Interviewer: What is the target?

Designer: It is a YchJ-like middle NTF2-like domain-containing protein from a Gammaproteobacteria bacterium, possibly just one domain of it. The binder is a nanobody.

Interviewer: Here is the target sequence: MVRQNEWQCPCESGLVYLACCGPLLSRTTHAETAEALMRSRYTAYVRNDLDYLQSTWHPEYRPEKLPDIDNQKWLGLKIRRVEGGDKGSLEGIVEFVARFKSGSMRSRLHEISRFVWESDRWYYTTGEFVE

And the starting nanobody: QVQLVETGGGLVQPGGSLRLSCTASGFNLFFFRTTWYRQAPGKQRELVAVIQPGAGGTNYTDSVRGRFTISRDNTKNMVYLQMNSLKPEDTAVYYCNVEGLDSWGQGTQVTVSS

Structure prediction before any mutation:
């Protein structure tokens, strides 16, 4: 059986999973930057890890419930821009494009996402969606 | 099979309220911008309200702002349009659609009349 930590990380960072998002999803460590958190949340969508998505979503912005996403296939991620969100910062913005298929529907998310450092962790809050 | 179905329309007096529902099957509304449109007889279809994917926001055409509310129930894969303080000029067939879907449902008729 092929171990997941030997494959490329789904977030397309160019690193293998264990050296990229794996330790974050396993909670062995926390994201040090907004970009790292954003990439880990994309990987969590790829892996249908709803608990990770909920726990990294700021409580004041988080939806009460997330949908079942097993009918979802992610096709790639590109980071367009990063503003702030470095280690030691309190806020960050990550603009990205994520392509996906939901059932037979193909589309993409082009989001300018906001992140905050609070209680010794990065959280996703909300974003603006580019048409 | 990908489908959007509009329900909840009806006849209501001015000042009344209705809640419309847009039910999706075959895909998750959470990941799509969903728009309510309306079309009155002899007029072009017009945008009414928008809800963005995920934790994104909502927006409204000026004539309904403050009276209509768009929302999404992720567990039921539904988008709603709560319509309050209805006026005769809100009379139309209401449709929901998502970016990338090239067909329209039958819509749901809203009639505001005394």
């Amino acid at each position: 059986m092929v171990r997941q930590n030997e494959w490329q990380c789904p977030c397309e960072s160019g690193l293998v999973y264990l050296a990229c998002c794996g330790p974050l999803l396993s909670r062995t460590t926390h994201a040090e930057t907004a970009e790292a958190l954003m990439r880990s949340r994309y990987t969590a969508y790829v892996r249908n890890d709803l608990d990770y998505l909920q726990s990294t979503w700021h409580p004041e912005y988080r939806p009460e419930k997330l949908p079942d996403i097993d009918n979802q296939k992610w096709l790639g991620l590109k980071i367009r821009r990063v503003e702030g969100g470095d280690k030691g910062s309190l806020e960050g913005i990550v603009e990205f494009v994520a392509r996906f298929k939901s059932g037979s529907m193909r589309s993409r998310l082009h989001e300018i996402s906001r992140f905050v450092w609070e209680s010794d962790r990065w959280y996703y809050t909300t974003g603006e969606f580019v048409e | 099979q990908v489908q959007l179905v509009e329900t909840g329309g009806g006849l209501v007096q001015p000042g009344g309220s209705l809640r419309l529902s847009c039910t999706a099957s075959g895909f998750n509304l959470f990941f799509f911008r969903t728009t309510w449109y309306r079309q009155a007889p002899g007029k072009q279809r017009e945008l009414v309200a928008v809800i963005q994917p995920g934790a994104g926001g909502t927006n409204y055409t000026d004539s309904v702002r403050g009276r209509f509310t768009i929302s999404r129930d992720n567990t039921k894969n539904m988008v709603y349009l709560q319509m309050n303080s209805l006026k005769p000029e809100d009379t139309a067939v209401y449709y929901c659609n998502v970016e990338g879907l090239d067909s329209w449902g039958q819509g749901t008729q809203v009639t505001v009349s005394s």

Where is the site?

Designer: It spans target strand residues including Trp74, Phe100, Met105, Leu109 and Phe129, helical Tyr45, and loop residues such as Trp57, Pro67 and Glu131. Numbering is sequential along each chain, not by an antibody scheme. Every structure and binding outcome we discuss is a computational prediction rather than a measurement.

Interviewer: What does Gly26Glu, in the nanobody's CDR1, do?

Designer: Predicted binding is essentially unchanged. The glycine only grazes the target around Ser104, and glutamate adds a hydrogen bond to that serine. A bond at the rim may gain little over bonding to water. The starting design remains the running best.

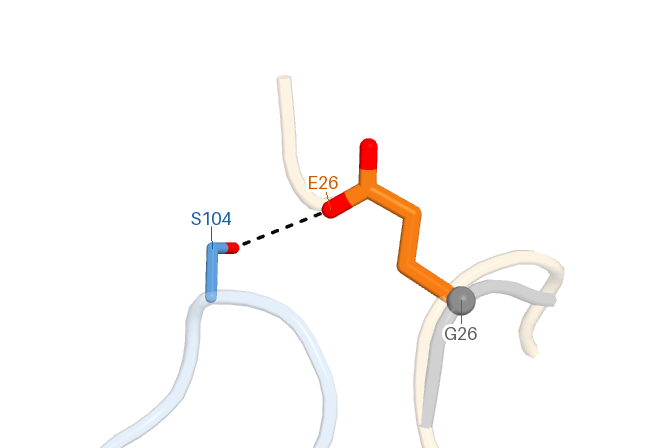
Gly26Glu beside target Ser104, with the old residue in gray, the new in orange and target residues in blue. Throughout, dashed lines are the polar contacts of just the one model drawn; a bond that most other predictions lack is treated as absent in the text.

Interviewer: And Gln52Glu, in CDR2?

Designer: Predicted binding is much weaker. The glutamine merely brushes target Phe129, and the variant has no reliable placement. Charge near an aromatic ring may be costly, but so faint a contact hardly explains the size of the loss. Gln52 stays.

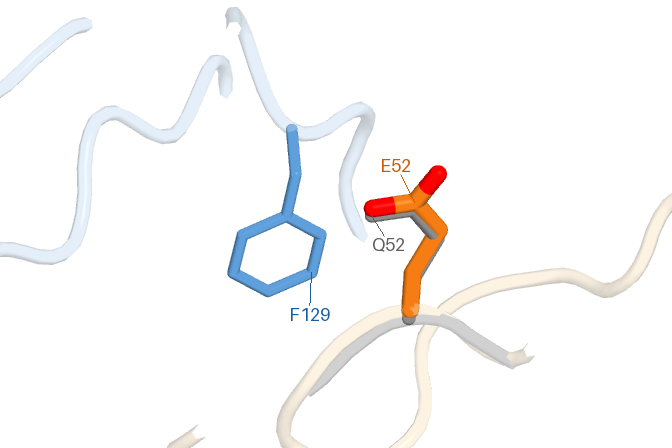
Gln52Glu near target Phe129, overlaid on the earlier pose.

Interviewer: How does Arg33Tyr fare in CDR1?

Designer: It comes out far behind in the prediction. Arginine lies against target Glu131 and forms a salt bridge with it. Tyrosine cannot supply the positive charge, which may be why no convincing complex emerges. The arginine is kept.

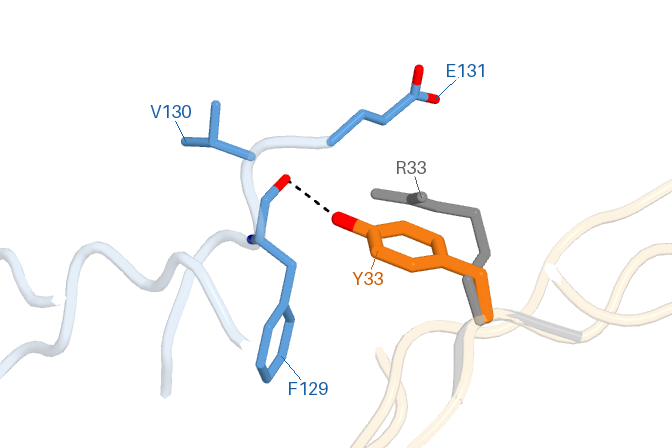
Arg33Tyr with target Phe129, Val130 and Glu131.

Interviewer: What about Phe31Gln, in the same loop?

Designer: That is predicted to destabilize the complex severely, leaving the pose uncertain. The phenylalanine nestles among target Tyr45, Ile69, Gln72, Trp74 and Phe100. This largely aromatic pocket presumably suits a nonpolar ring far better than an amide that must shed water to enter. Phe31 remains.

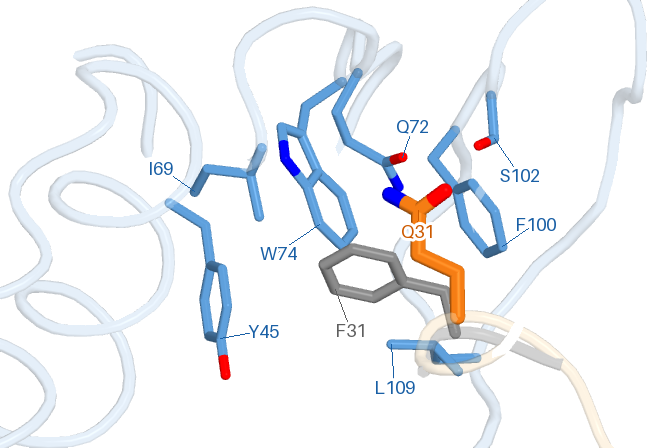
Phe31Gln among target Tyr45, Ile69, Gln72, Trp74 and Phe100, overlaid on the earlier pose.

Interviewer: What happens with Gly26Arg?

Designer: This candidate is a much poorer predicted binder and is set aside. Glycine's light touch near target Ser104 gives way to no dependable pose. Since glutamate is tolerated, simply adding a side chain cannot be the problem. Arginine's charge or greater length might be, but the contacts do not say.

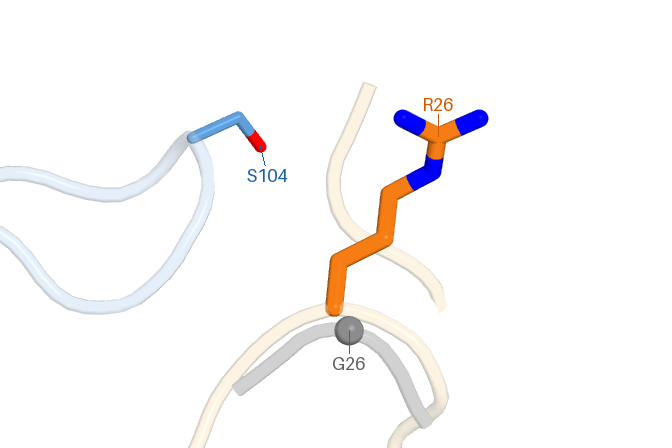
Gly26Arg next to target Ser104.

Interviewer: And Ala55Gly, in CDR2?

Designer: Predicted binding is reduced. Alanine rests on target Trp57, and its backbone hydrogen-bonds to Thr126. Glycine loses that bond and only skims Trp57 and Pro63. Removing the methyl group probably both costs packing and loosens the loop, so the running best keeps alanine.

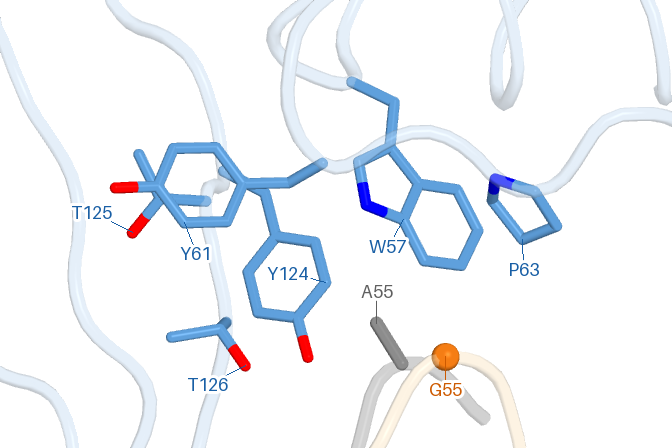
Ala55Gly with target Trp57, Pro63 and Thr126.

Interviewer: What of Arg33Asp/Leu101Gly, in CDR1 and CDR3?

Designer: Predicted binding is far weaker, with no trustworthy pose. Aspartate puts a negative charge where arginine pairs with target Glu131, and glycine removes the side chain that leans on target Met105. Either could hurt, and their effects cannot be separated here. Neither is carried forward.

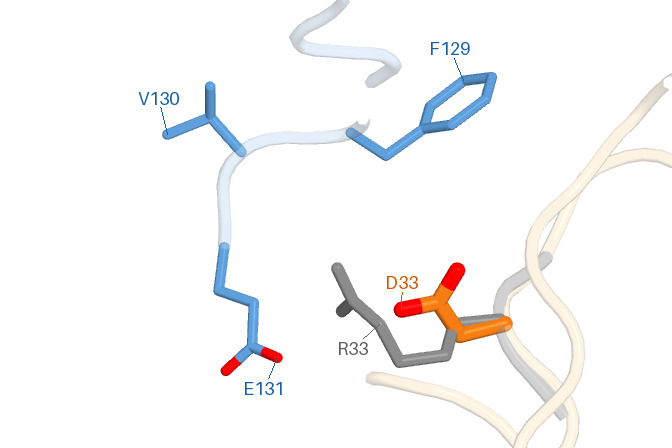
Arg33Asp near target Phe129, Val130 and Glu131, overlaid on the earlier pose.

Interviewer: How about Phe31Gly/Pro53Val, in CDR1 and CDR2?

Designer: The pair is predicted to destabilize the complex greatly and is dropped. No clear binding arrangement survives. Glycine would leave the aromatic pocket empty, while valine replaces a rigid proline seated on target Leu109 and Phe129. Losing the ring could be enough, judging by Phe31Gln, so we learn little about valine.

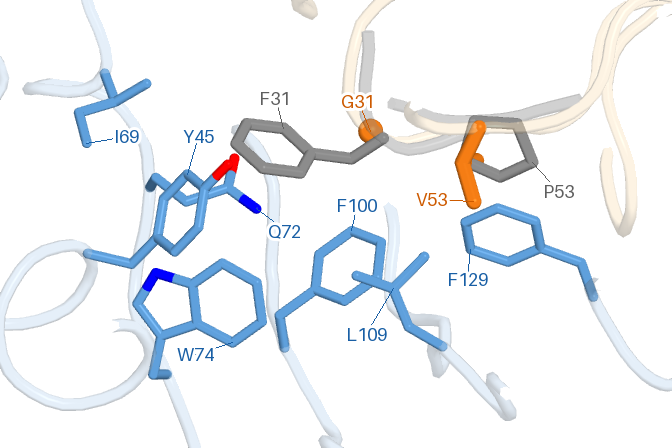
Phe31Gly/Pro53Val with target Tyr45, Trp74, Phe100, Leu109 and Phe129, overlaid on the earlier pose.

Interviewer: What does Phe32Met do in CDR1?

Designer: It makes a poorer predicted binder. The phenylalanine covers target Phe100, Ser102, Met105 and Ser107, and methionine keeps these contacts except Ser102. Both are hydrophobic, but a flat, rigid ring seems to fit this surface better than a flexible chain. We still have the starting design.

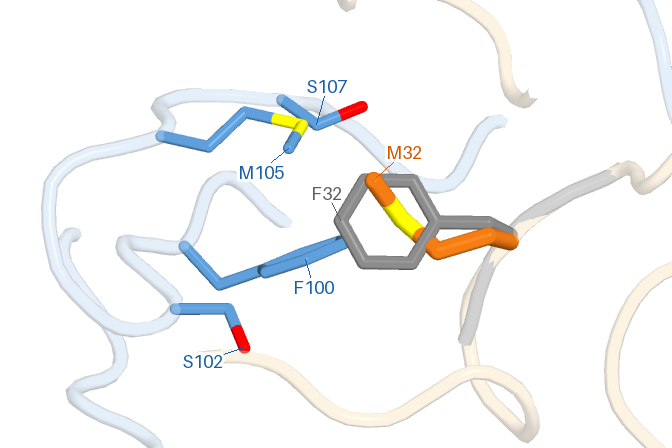
Phe32Met against target Phe100, Ser102, Met105 and Ser107.

Interviewer: And Asn28Leu/Glu99Asn, in CDR1 and CDR3?

Designer: Predicted binding is improved, making this the running best. At position 28, asparagine's hydrogen bond to the backbone of target Asp68 is traded for leucine's packing against Pro67, Ile69 and Gln72, while the backbone bond to Ser102 persists. Position 99 loses its charge and still only grazes Met105, now Ser107 too. The nonpolar packing is a plausible cause, but neither mutation can be credited alone.

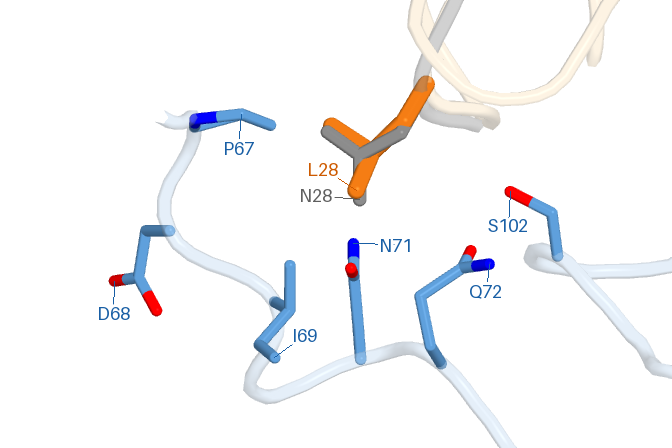
Asn28Leu with target Pro67, Asp68, Ile69, Gln72 and Ser102.

Interviewer: On that design, what does Phe30Arg do in CDR1?

Designer: It comes out well behind in the prediction, a large loss with no settled pose. In the running best, the ring lies against target Trp57, Leu66 and Pro67. That greasy patch probably offers little compensation for burying a charge. Phe30 is retained.

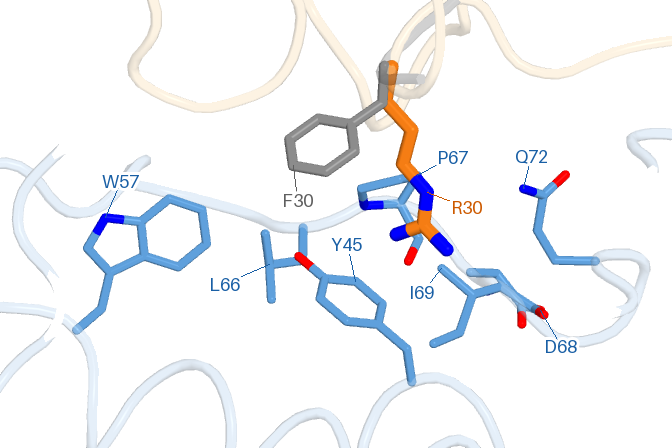
Phe30Arg near target Trp57, Leu66 and Pro67, overlaid on the earlier pose.

Interviewer: What about Leu28Ile?

Designer: Predicted binding is stronger, and this becomes the running best. Isoleucine keeps the packing on target Pro67 and Ile69 and the backbone bond to Ser102, though it gives up Gln72. Elsewhere, binder Ala55 now packs against target Thr126, and framework Asn74 against target Leu66. Branching closer to the backbone may seat the nanobody a little differently.

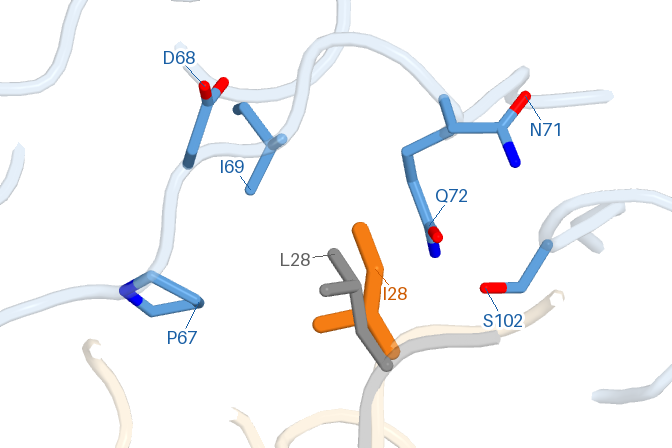
Leu28Ile with target Pro67, Ile69, Gln72 and Ser102.

Interviewer: And Pro53Asn/Asn99His, in CDR2 and CDR3?

Designer: Predicted binding is sharply reduced, despite new contacts. Asparagine hydrogen-bonds to target Glu111 in place of proline's packing on Leu109 and Phe129. Histidine reaches target Phe129 and Glu131, which Asn99 did not, and binder Arg33 also meets Phe129. However, binder Gln52 loses its packing on Phe129, and Ala55 loses both its bond and its packing with Thr126. CDR2 appears to be unseated, though either mutation could contribute. Both are discarded.

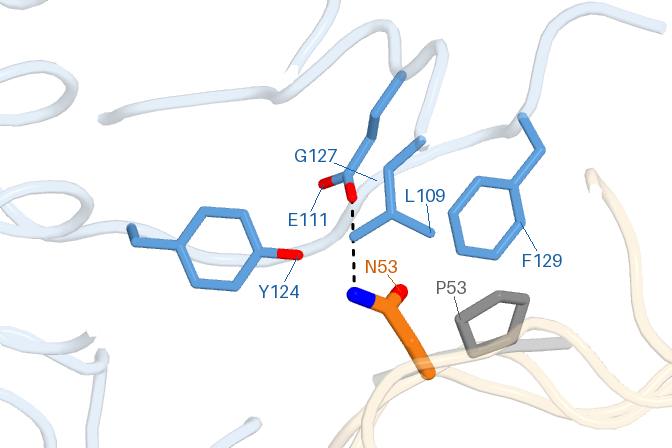
Pro53Asn with target Leu109, Glu111 and Phe129.

Interviewer: How does Phe27Asn fare in CDR1?

Designer: It is a far poorer predicted binder, and its placement is unresolved. The phenylalanine presses against target Ser102 and Met105. A small amide probably cannot replace a ring against methionine, and the ring may also support the loop's shape. The running best is unchanged.

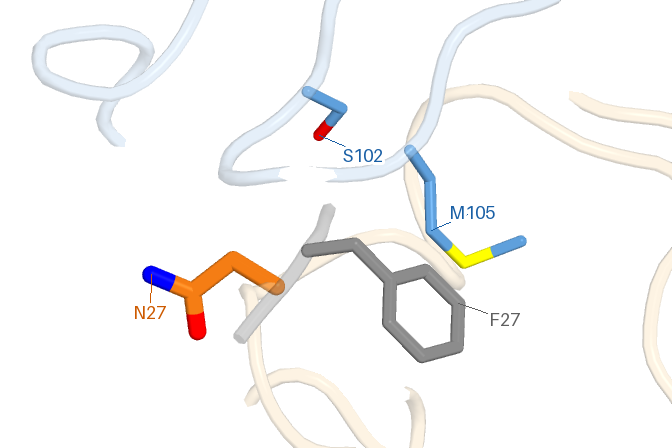
Phe27Asn beside target Ser102 and Met105, overlaid on the earlier pose.

Interviewer: What does Gly54Leu do in CDR2?

Designer: It is predicted to stabilize the complex. Glycine has no consistent contact, whereas leucine reaches target Trp57, Leu109 and Phe129. Covering that hydrophobic surface apparently outweighs the packing that binder Ala55 loses against Thr126. This candidate takes over as the running best.

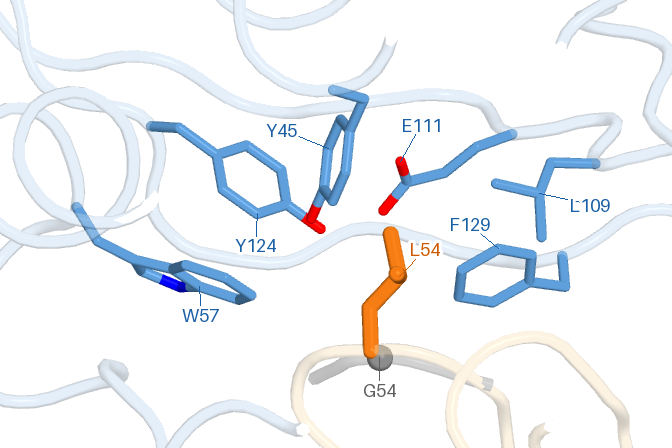
Gly54Leu with target Trp57, Leu109 and Phe129.

Interviewer: And Phe31Tyr/Gln52Lys, in CDR1 and CDR2?

Designer: Predicted binding is much weaker, and the nanobody adopts a different pose. The ring at 31 keeps target Tyr45 but leaves the rest of its pocket for Trp57, Leu109 and Glu111, hydrogen-bonding to the glutamate. Lysine forms a salt bridge with target Asp70, where glutamine had packed on Phe129. The pocket may not accept a hydroxyl, or the charge may favor the shift; the pair cannot tell us which. Neither is kept.

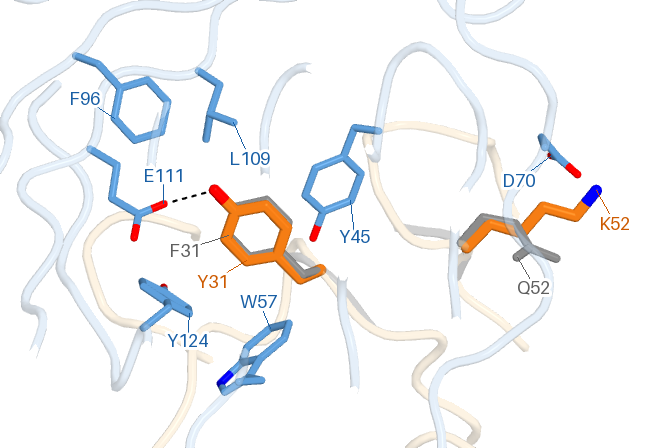
Phe31Tyr/Gln52Lys with target Tyr45, Trp57, Asp70, Leu109 and Glu111, the old binder overlaid on the new pose.

Interviewer: Which design is best overall?

Designer: The one carrying Asn28Ile/Gly54Leu/Glu99Asn. It comes out far ahead of the start in the prediction, with a confidently modelled interface.

Its sequence is: QVQLVETGGGLVQPGGSLRLSCTASGFILFFFRTTWYRQAPGKQRELVAVIQPLAGGTNYTDSVRGRFTISRDNTKNMVYLQMNSLKPEDTAVYYCNVNGLDSWGQGTQVTVSS

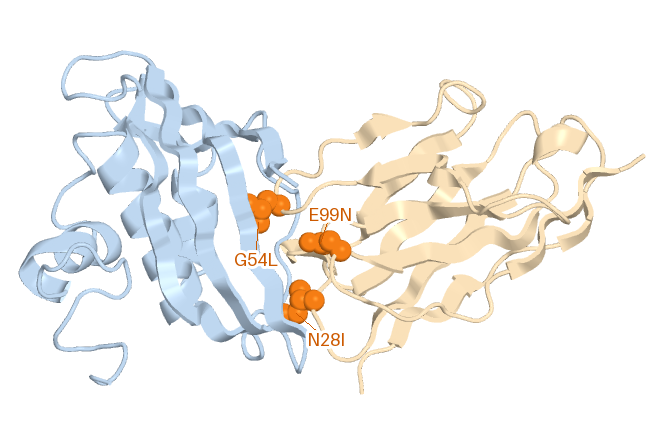
The whole final complex, with the target pale blue, the binder pale orange and side chains that differ from the start as orange spheres.

Interviewer: What does this target want from a binder?

Designer: The predictions favor a largely hydrophobic interface led by CDR1. That means phenylalanine at binder position 31 in the pocket around target Tyr45, Trp74 and Phe100, at 30 against Trp57 and Leu66, and at 27 and 32 by Met105. At 28, isoleucine is preferred to leucine against Pro67 and Ile69. In CDR2, leucine at 54 joins Pro53 in covering target Leu109 and Phe129, with neutral glutamine favored at 52. Alanine beats glycine at 55 in the starting design, though it makes no notable contact in the final one.

Arginine is favored at 33, where it ends up hydrogen-bonded to the backbone of target Glu131 instead of forming the original salt bridge. Binder Val2 and Leu101 add packing on Met105, and framework Asn74 and Thr75 meet the loop around Lys65.

The predictions argue against polar or charged replacements for the CDR1 rings, arginine at 26 and glutamate at 52. They also disfavor giving up established nonpolar packing for new hydrogen bonds or salt bridges.